# Replacing Residues in a Nanobody Against a CBM11 Domain

The most distinctive residue of this site is a tryptophan set among the strands of the target, with phenylalanines near it and charged residues close by. The target is a CBM11 domain-containing protein from the Cyanobacteriota/Melainabacteria group, and the sequence used may be one domain of it. CBM11 modules are known for binding beta-glucans. The binder is a nanobody. Its structures, and every effect on binding described here, were computed with a structure prediction model and not measured, so whether any design really binds is unknown.

Target sequence: MKSADGWMKDGNPEQYEIGIDDSTVHNASPSLAIRFNSDDEPAGFAAAFQNLEARKFLDKRLRMTAFVKTEQVDGAGLWMRVDGPNEDQPLAFDNMFTRQIKNTTDWKRYEVVLDIPARATGISYGALLNGKGQVWVADFNFEEVGNDVATTVKKPRKTATRSA

Starting nanobody sequence: QVQLVESGGGLVQAGGSLRLSCTASGRLFGIVYMAWFRQAPGKEREFLATVNWVDDSTYYMDSVKGRFTISRDKGKNTVYLQMDSLKPEDTAVYYCTAAKLTPYNPDYWGQGTQVTVSS

Predicted complex (target, then binder):
């Protein structure tokens, strides 16, 4: 793989390789790849991300899409994080945790849709890989959408009163 | 930078209940998930449940779904694990964890609290 210039990295650099893969393409575009690259059992994850200016999207609903391909992954996904001026926790966050991509899948389009609060100061986005396998991501796209498009933030199931 | 202190472990009879607490202190910047793991003697660590601090959503592994409930106290930086219908196979050291990006691979671990379920 070639160097992933312009991508910031997180996770376990000793067990994971992050780069650009010219041999695995979507619509002739090189892909961002994250690969487990160790003889040892996984002890972590890897993520790659970039920053996006929040100012264009304040008070708007932002849809991020990308195409993802996987090979024998334990769990992969896209993620987006919205930060504010005095951040203890992010203002909004989705990492596809409850809808992770697993195993081997061909190129498929996925989305993350978040509301960007007026006080947002930054947006980070990218991909992650939990455990083993390899994930490829291509063709990130960002679009302002209306409220007819649902956000992808999941809420916890309410405890049913009858299940007690 | 982040310290996690568990409490509430102990000995309980099968079928009983126990509530674990975990208080987080230090620089909590960027933490999205708090979670509970456990490790039984001779076994690998096992992820149990997580709460997302941004939206309060929760997720449970099938082995504990319906019996365990994760929750938090907004004002105290505290997460709880309510454990009901306890079985001898729930005997383990229980760990509180915190993560910035994924709860499966935490950035921070507590020291653990022992839970022992007698038959």
């Amino acid at each position: 793989m070639k160097s992933a210039d312009g991508w910031m990295k997180d996770g376990n650099p000793e067990q994971y390789e992050i780069g650009i893969d010219d041999s695995t393409v979507h619509n002739a575009s090189p892909s961002l790849a994250i690969r487990f690259n160790s003889d040892d059992e996984p002890a972590g994850f890897a993520a790659a991300f970039q920053n996006l200016e929040a100012r264009k999207f304040l008070d708007k609903r932002l849809r991020m899409t990308a195409f993802v391909k996987t090979e024998q992954v334990d769990g992969a996904g896209l993620w987006m994080r919205v930060d504010g001026p005095n951040e203890d926790q992010p203002l909004a966050f989705d990492n596809m945790f409850t809808r992770q991509i697993k195993n081997t899948t061909d190129w498929k389009r996925y989305e993350v849709v978040l509301d960007i609060p007026a006080r947002a100061t930054g947006i980070s986005y990218g991909a992650l890989l939990n455990g083993k396998g390899q994930v490829w991501v291509a063709d990130f796209n960002f679009e302002e959408v209306g409220n007819d498009v649902a956000t992808t933030v999941k809420k916890p199931r309410k405890t049913a009163t009858r299940s007690a | 930078q982040v310290q996690l202190v568990e409490s509430g472990g102990g000995l309980v009879q099968a079928g009983g209940s126990l509530r674990l607490s975990c208080t987080a202190s230090g620089r909590l910047f960027g933490i999205v998930y708090m979670a509970w793991f456990r490790q039984a003697p001779g076994k690998e660590r096992e992820f149990l449940a997580t709460v997302n601090w941004v939206d309060d959503s929760t997720y449970y592994m099938d082995s504990v779904k319906g019996r365990f409930t994760i929750s938090r106290d907004k004002g105290k930086n505290t997460v709880y694990l309510q454990m009901d219908s306890l079985k001898p196979e729930d005997t383990a050291v229980y760990y509180c964890t915190a993560a910035k990006l994924t709860p499966y691979n935490p950035d921070y671990w507590g020291q653990g609290t022992q839970v022992t379920v007698s038959s």

Residues are numbered sequentially along each chain, so nanobody numbers may differ from antibody schemes.

The tryptophan is Trp79 of the target. In the starting model, Leu101 of the binder's CDR3 packed against it and against Phe45, Phe93 and Leu128. Nearby, Asn105 reached Gly44, Phe45 and Asn130. A second aromatic residue, Phe97 in a target loop, was touched by binder residues Thr50, Tyr59, Pro103 and Tyr104. CDR1 lay near a charged stretch that includes target residues Arg81, Asp83, Glu87 and Asp88.

At each step, replacements were made in the parent sequence, meaning the best design so far. A replacement was carried forward only if the calculation ranked the new design higher.

## Step 1. Thr102 to Asn

In CDR3, Thr102 was replaced with Asn, and predicted affinity stayed about the same. The parent sequence was kept. Thr102 had packed on the target's Phe45 and hydrogen-bonded to its Asn130, and Asn102 did both as well. Both side chains are small and polar, which probably explains why the exchange was neutral.

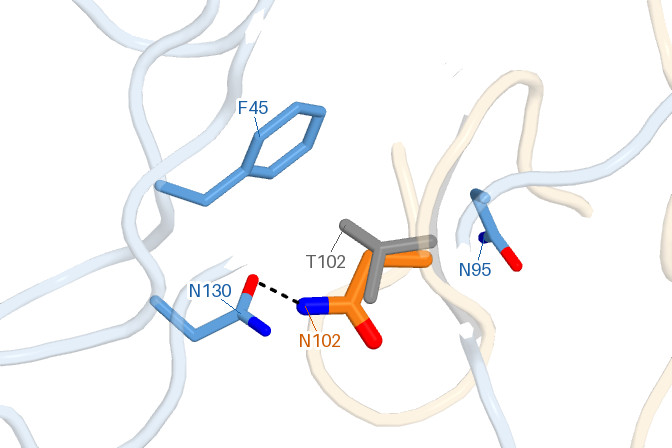
Thr102 to Asn, with target residues Phe45, Asn95 and Asn130; the old side chain is gray, the new one orange and the target blue. The close-ups each come from a single predicted structure, whose polar contacts are dashed; the description keeps to bonds found in a majority of the models.

## Step 2. Ser57 to Trp

Ser57, in CDR2, was replaced with Trp. The calculation disfavored the change, and the parent sequence stood. Ser57 had made only a slight contact with the target's Lys154, whereas Trp57 packed on Phe97 and Thr98. On contacts alone this looks like a gain, so they do not explain the lower ranking. The step is a useful warning that more contact does not always mean better computed binding.

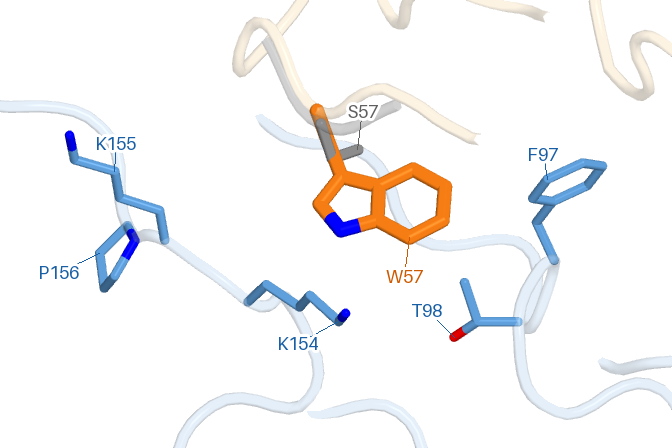
Ser57 to Trp, with target residues Phe97, Thr98, Lys154, Lys155 and Pro156.

## Step 3. Gly30 to Tyr with Pro103 to Lys

Two replacements were made together, Gly30 to Tyr in CDR1 and Pro103 to Lys in CDR3. Computed binding went down sharply, and neither was kept. In the parent sequence, the backbone of Gly30 hydrogen-bonded to the backbone of the target's Asp88, while Pro103 packed on Phe97. With both changes in place, the model no longer placed the nanobody with any confidence. One inference is that a charged lysine suits the aromatic Phe97 less well than proline did, but this pair cannot show which replacement did the harm.

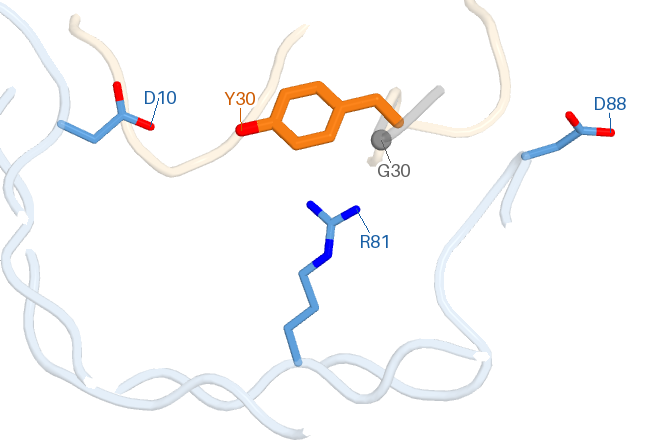
Gly30 to Tyr, the variant laid onto the earlier design's pose, with target residues Asp10, Arg81 and Asp88.

## Step 4. Pro103 to Trp

Pro103 was next replaced with Trp, alone. Predicted affinity was far lower, and the parent sequence was retained. The proline had packed on the target's Phe97. Tryptophan is also able to pack on an aromatic ring, yet the model found no dependable arrangement for the variant. Its much larger size may have been the difficulty, since here no second replacement shares the blame.

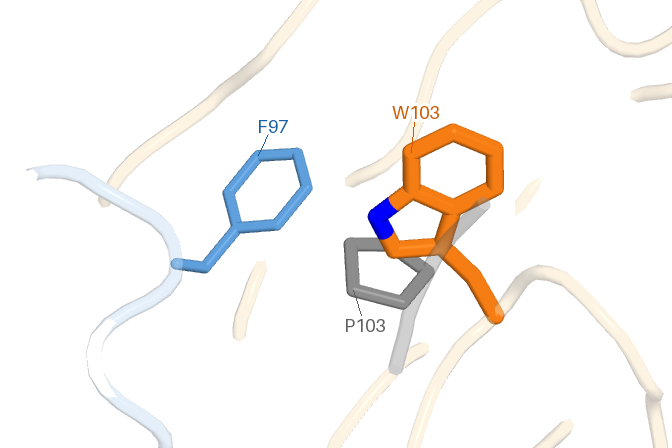
Pro103 to Trp, with target residue Phe97.

## Step 5. Val54 to Leu

Val54, in CDR2, was replaced with Leu, and the calculation saw no real difference. The parent sequence was unchanged. Val54 had packed on the target's Pro90 and Ala92; Leu54 kept Pro90 but not Ala92. Elsewhere, the binder's Asp55 now packed on Lys154. Both side chains are nonpolar and similar in size, which fits a neutral result.

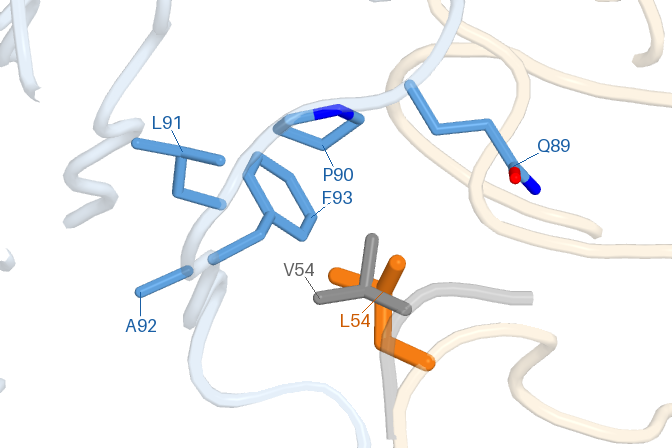
Val54 to Leu, with target residues Gln89, Pro90, Leu91, Ala92 and Phe93.

## Step 6. Phe29 to Ala with Asp55 to Trp

Here Phe29 in CDR1 became Ala and Asp55 in CDR2 became Trp. The pair was strongly disfavored by the calculation and was dropped. Phe29 had packed on the target's Glu87, while Asp55 had only lightly touched Lys154 and Pro156. The variant had no trustworthy placement, so its new contacts cannot be read. Alanine removes most of the phenylalanine side chain, and tryptophan swaps a small acid for a bulky aromatic group. Either change could have contributed, and the result does not separate them.

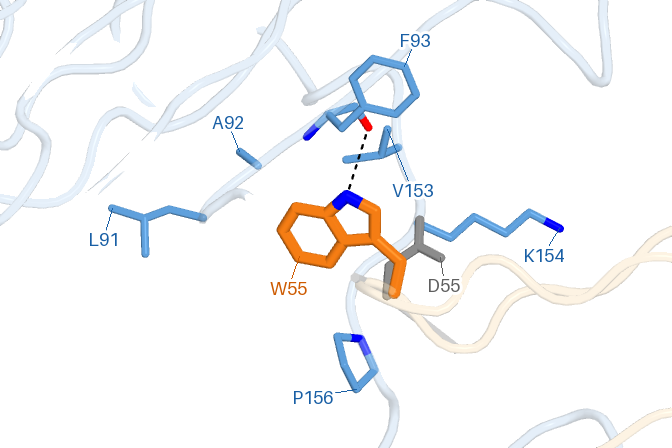
Asp55 to Trp, with target residues Leu91, Ala92, Phe93, Val153, Lys154 and Pro156.

## Step 7. Asp56 to Arg

Asp56, also in CDR2, was replaced with Arg. Computed binding held level, and the parent sequence remained in place. Asp56 had grazed the target's Pro156, and Arg56 made no lasting contact at all. Even a reversal of charge mattered little, presumably because this side chain did so little at the interface.

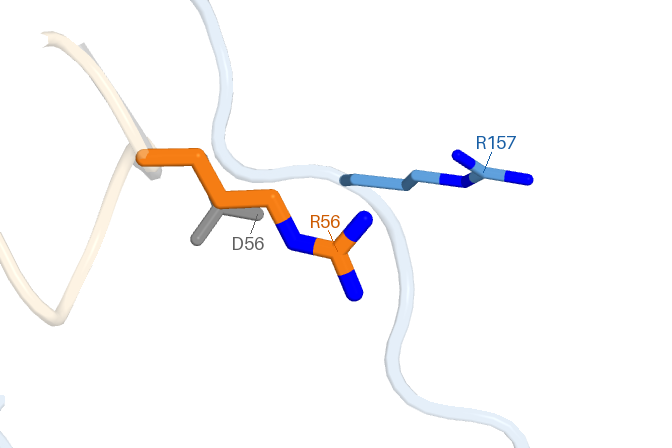
Asp56 to Arg, with target residue Arg157.

## Step 8. Leu101 to Trp

Leu101, the CDR3 residue beside Trp79, was replaced with Trp. Predicted affinity came out about equal, so the leucine stayed. Leu101 had packed on the target's Phe45, Trp79, Phe93 and Leu128, and its backbone had hydrogen-bonded to Asn95. Trp101 kept that bond and the packing on Phe45 and Trp79. It lost Phe93 and Leu128, but packed on and hydrogen-bonded to Asp10. In CDR1, Arg27 now packed on Asp88, and the backbone of Leu28 hydrogen-bonded to Gln89. The gains and losses may simply have offset one another.

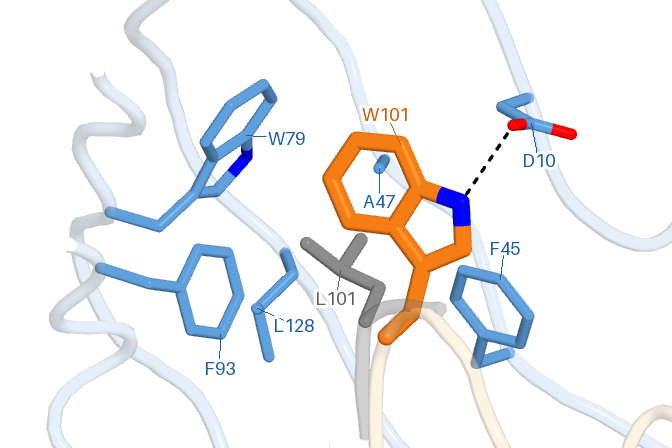
Leu101 to Trp, with target residues Asp10, Phe45, Ala47, Trp79, Phe93 and Leu128.

## Step 9. Asp55 to Gln

Asp55 was replaced with Gln, this time without a partner. The calculation ranked the two designs about the same, and the aspartate was retained. Asp55 had made slight contact with the target's Lys154 and Pro156. The side chain of Gln55 hydrogen-bonded to the backbone of Phe93 and packed on Val153, while the neighboring Val54 packed on Phe93. Glutamine gave up a negative charge near a lysine, which may have cancelled what its new contacts offered.

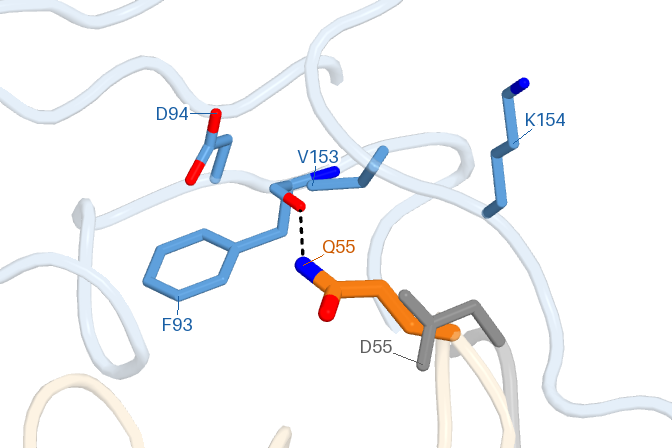
Asp55 to Gln, with target residues Phe93, Asp94, Val153 and Lys154.

## Step 10. Tyr104 to Leu

In CDR3, Tyr104 was replaced with Leu. Computed binding went up plainly, and Leu104 became part of the parent sequence. Tyr104 had packed on the target's Phe97. Leu104 did the same and also packed on Asn130, while Phe47, in the nanobody framework, gained contact with Phe97. A likely reason is that the smaller, wholly nonpolar side chain suited this aromatic patch and left room for Phe47.

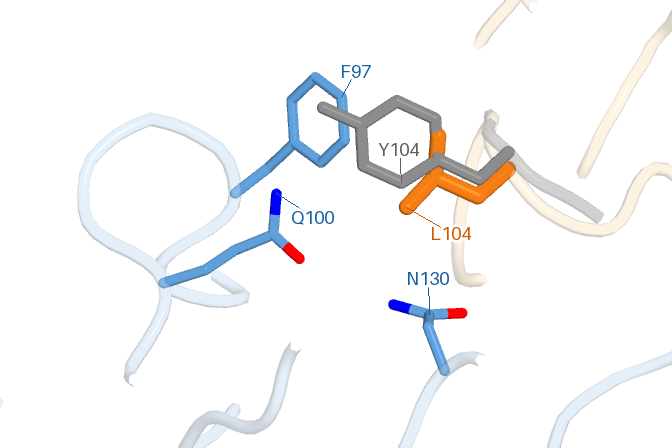
Tyr104 to Leu, with target residues Phe97, Gln100 and Asn130.

## Step 11. Asp56 to Gly

In the parent sequence carrying Leu104, Asp56 was replaced with Gly. Predicted affinity was lower, and the aspartate was kept. Neither residue held a steady contact with the target, so the contacts do not account for the loss.

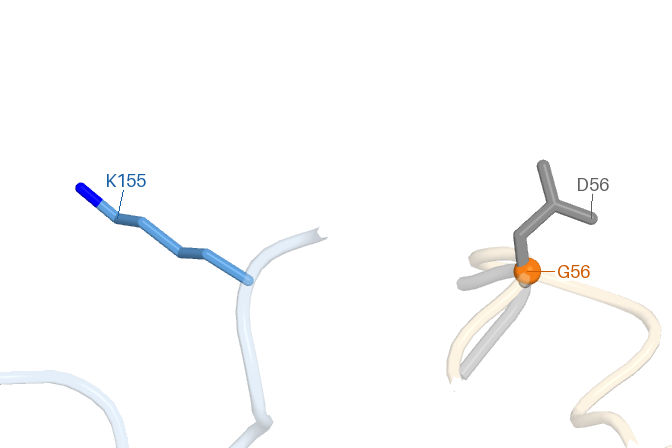
Asp56 to Gly, with target residue Lys155.

## Step 12. Asp56 to Glu with Pro103 to Tyr

Asp56 to Glu and Pro103 to Tyr were introduced together. The calculation disfavored the pair heavily, and the parent sequence was left as it was. Asp56 had no steady contact to lose, whereas Pro103 packed on the target's Phe97. No reliable pose emerged for the double variant. Glutamate keeps the charge of aspartate, so the bulkier tyrosine is the likelier source of trouble, though the pair does not prove it.

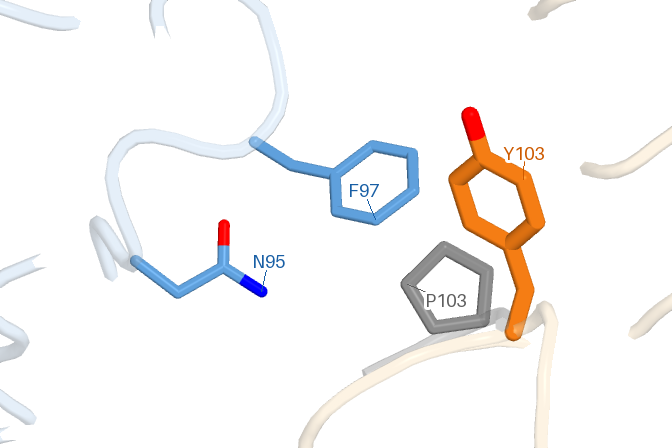
Pro103 to Tyr, with target residues Asn95 and Phe97.

## Step 13. Thr50 to Tyr

Thr50, in CDR2, was replaced with Tyr, and predicted affinity hardly moved. The threonine was kept. It had made only a slight contact with the target's Phe97, on which Tyr50 packed more fully. Other binder residues gave ground, however: Tyr33 lost its packing on Asn95, Phe47 on Phe97 and Leu104 on Asn130. The added aromatic contact was probably offset by these losses.

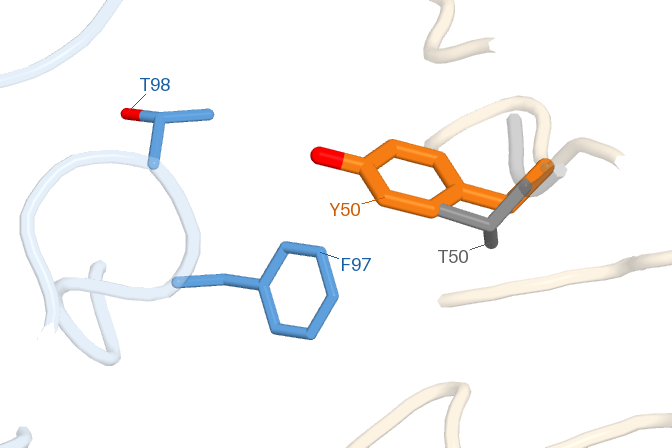
Thr50 to Tyr, with target residues Phe97 and Thr98.

## Step 14. Gly30 to Arg

In CDR1, Gly30 was replaced with Arg. The change was favored by the calculation, and Arg30 entered the parent sequence. The backbone of Gly30 had hydrogen-bonded to the target's Arg81 and to the backbone of Asp88. Arg30 kept the bond to Asp88, packed on Arg81 and formed a salt bridge with Asp83. It also sat near the like charge of Arg81, normally a cost. The attraction to Asp83 probably outweighed it.

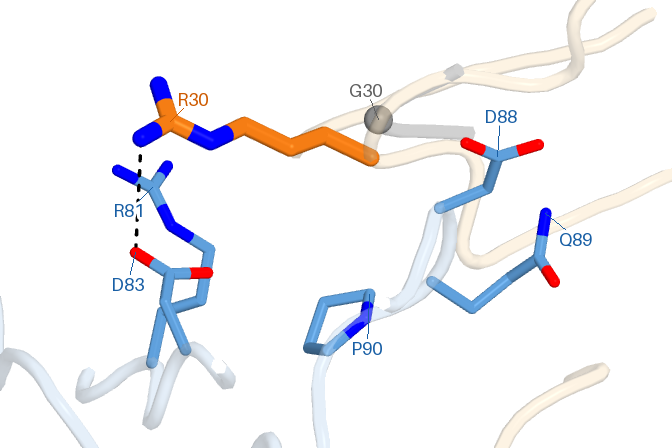
Gly30 to Arg, with target residues Arg81, Asp83, Asp88, Gln89 and Pro90.

## Step 15. Arg30 to Val

The new Arg30 was replaced with Val. Computed binding dropped steeply, and the arginine stayed. Val30 lost the salt bridge with the target's Asp83 and the backbone bond to Asp88, though its backbone did bond to Arg81. Arg27 lost its salt bridge with Asp88, and Asp55 its packing on Lys154. There were gains too: Phe29 contacted Arg81 and Asp88, and Lys100 formed a salt bridge with Asp10. A nonpolar side chain cannot replace arginine's charge, which is a probable part of the loss.

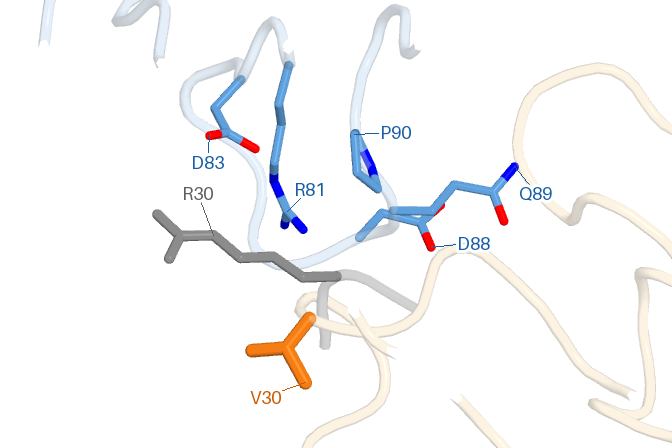
Arg30 to Val, with target residues Arg81, Asp83, Asp88, Gln89 and Pro90.

## Step 16. Thr102 to Asn, in the newer parent

Thr102 was again replaced with Asn, now alongside Arg30 and Leu104. The calculation once more found little to choose between them, and threonine remained. In this parent sequence, Thr102 packed on the target's Phe45 only; Asn102 added a hydrogen bond to Asn130. Meanwhile, the backbone of Leu28 lost its bond to Gln89. One polar contact gained against one lost is consistent with no net change.

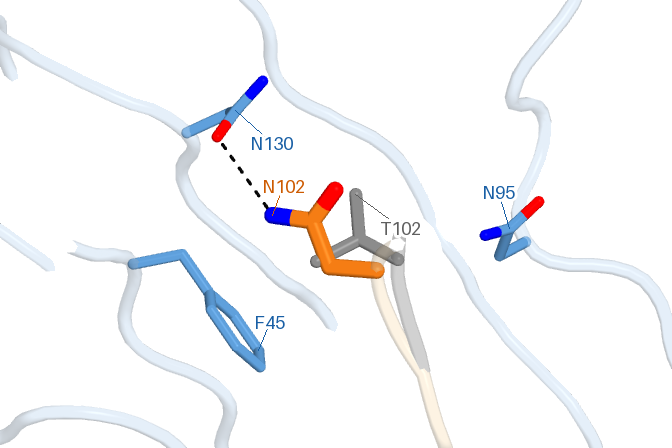
Thr102 to Asn, with target residues Phe45, Asn95 and Asn130.

## Step 17. Arg30 to Tyr

Arg30 was replaced with Tyr. Predicted affinity was lower, and arginine kept its place. Tyr30 packed on the target's Arg81 and Asp83 and preserved the backbone bond to Asp88, but it could not form the salt bridge with Asp83. Arg27 also lost its salt bridge with Asp88, and Leu28 its backbone bond to Gln89, while Phe29 gained packing on Glu87. Missing positive charge beside these acidic residues is a reasonable explanation.

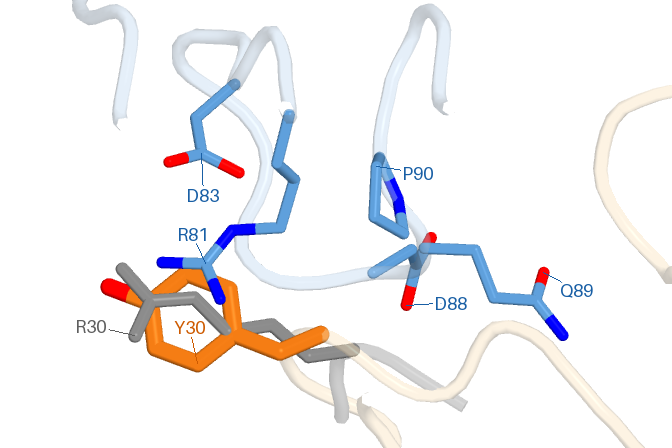
Arg30 to Tyr, with target residues Arg81, Asp83, Asp88, Gln89 and Pro90.

## Step 18. Lys100 to Arg with Asn105 to His

Two CDR3 replacements were made together, Lys100 to Arg and Asn105 to His. Computed binding went up plainly, and both joined the parent sequence. Lys100 had only brushed the target's Phe93, while Arg100 formed a salt bridge with Asp10. Asn105 had packed on Gly44 and Phe45 and hydrogen-bonded to Asn130. His105 packed on all three, and its side chain hydrogen-bonded to the backbone of Gly44. Some contacts were lost, including the packing of Val32 and Val54 on Pro90. The new charge pairing and the broader histidine contact may both have helped, but they were never tested apart.

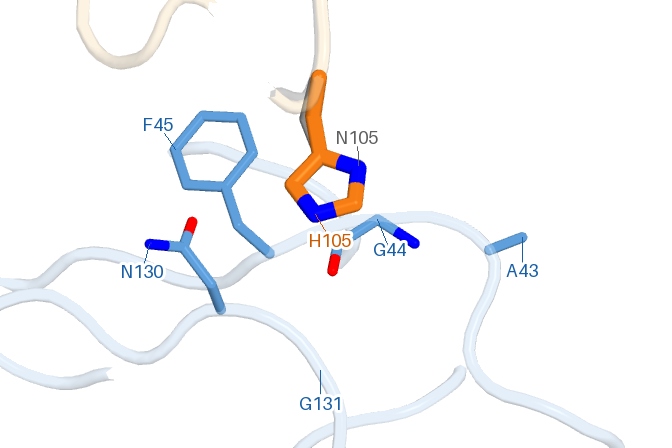
Asn105 to His, with target residues Ala43, Gly44, Phe45, Asn130 and Gly131.

## The best design

The design from the last step was the best overall. It differs from the start by Gly30 to Arg, Lys100 to Arg, Tyr104 to Leu and Asn105 to His. Its predicted affinity was far higher than the starting design's, and its interface was modelled with confidence.

Final nanobody sequence: QVQLVESGGGLVQAGGSLRLSCTASGRLFRIVYMAWFRQAPGKEREFLATVNWVDDSTYYMDSVKGRFTISRDKGKNTVYLQMDSLKPEDTAVYYCTAARLTPLHPDYWGQGTQVTVSS

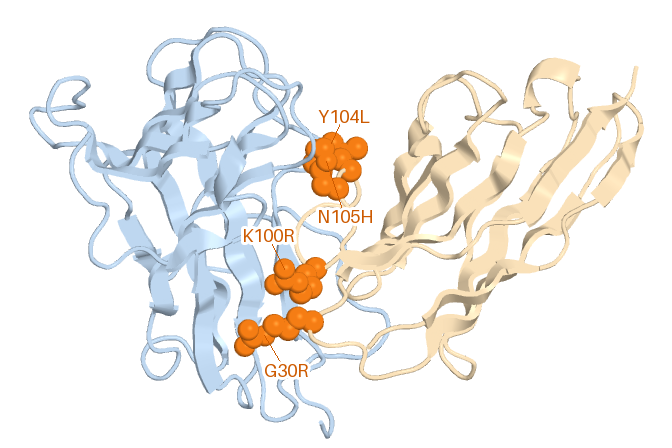
The whole final complex, with the target pale blue, the binder pale orange and the side chains that differ from the start shown as orange spheres.

## What this target wants from a binder

The predictions favor a nonpolar center with positive charge beside it. At position 101, leucine packs on Asp10, Phe45, Trp79 and Phe93 of the target in the final model; tryptophan was predicted to do about as well. Around Phe97, the calculation favors a compact, nonpolar side chain at 104, where leucine outranked tyrosine. It also favors keeping proline at 103: tryptophan alone was strongly disfavored there, and the pairs containing lysine or tyrosine fared as badly.

At position 30, the predictions favor a long, positively charged side chain that can reach Asp83. Arginine outranked glycine, valine and tyrosine, despite lying near Arg81. Arginine at 100, facing Asp10, and histidine at 105, beside Gly44, Phe45 and Asn130, are favored as a pair, and their separate shares are unknown.

Other positions look more tolerant. Threonine and asparagine were equivalent at 102, as were valine and leucine at 54, and threonine and tyrosine at 50. Position 55 accepted glutamine, while tryptophan there failed only in company with the loss of Phe29. Position 56 accepted arginine but not glycine, for reasons the contacts do not show. The predictions advise against tryptophan at 57, even though it gained contacts, and against giving up the positive charge at 30.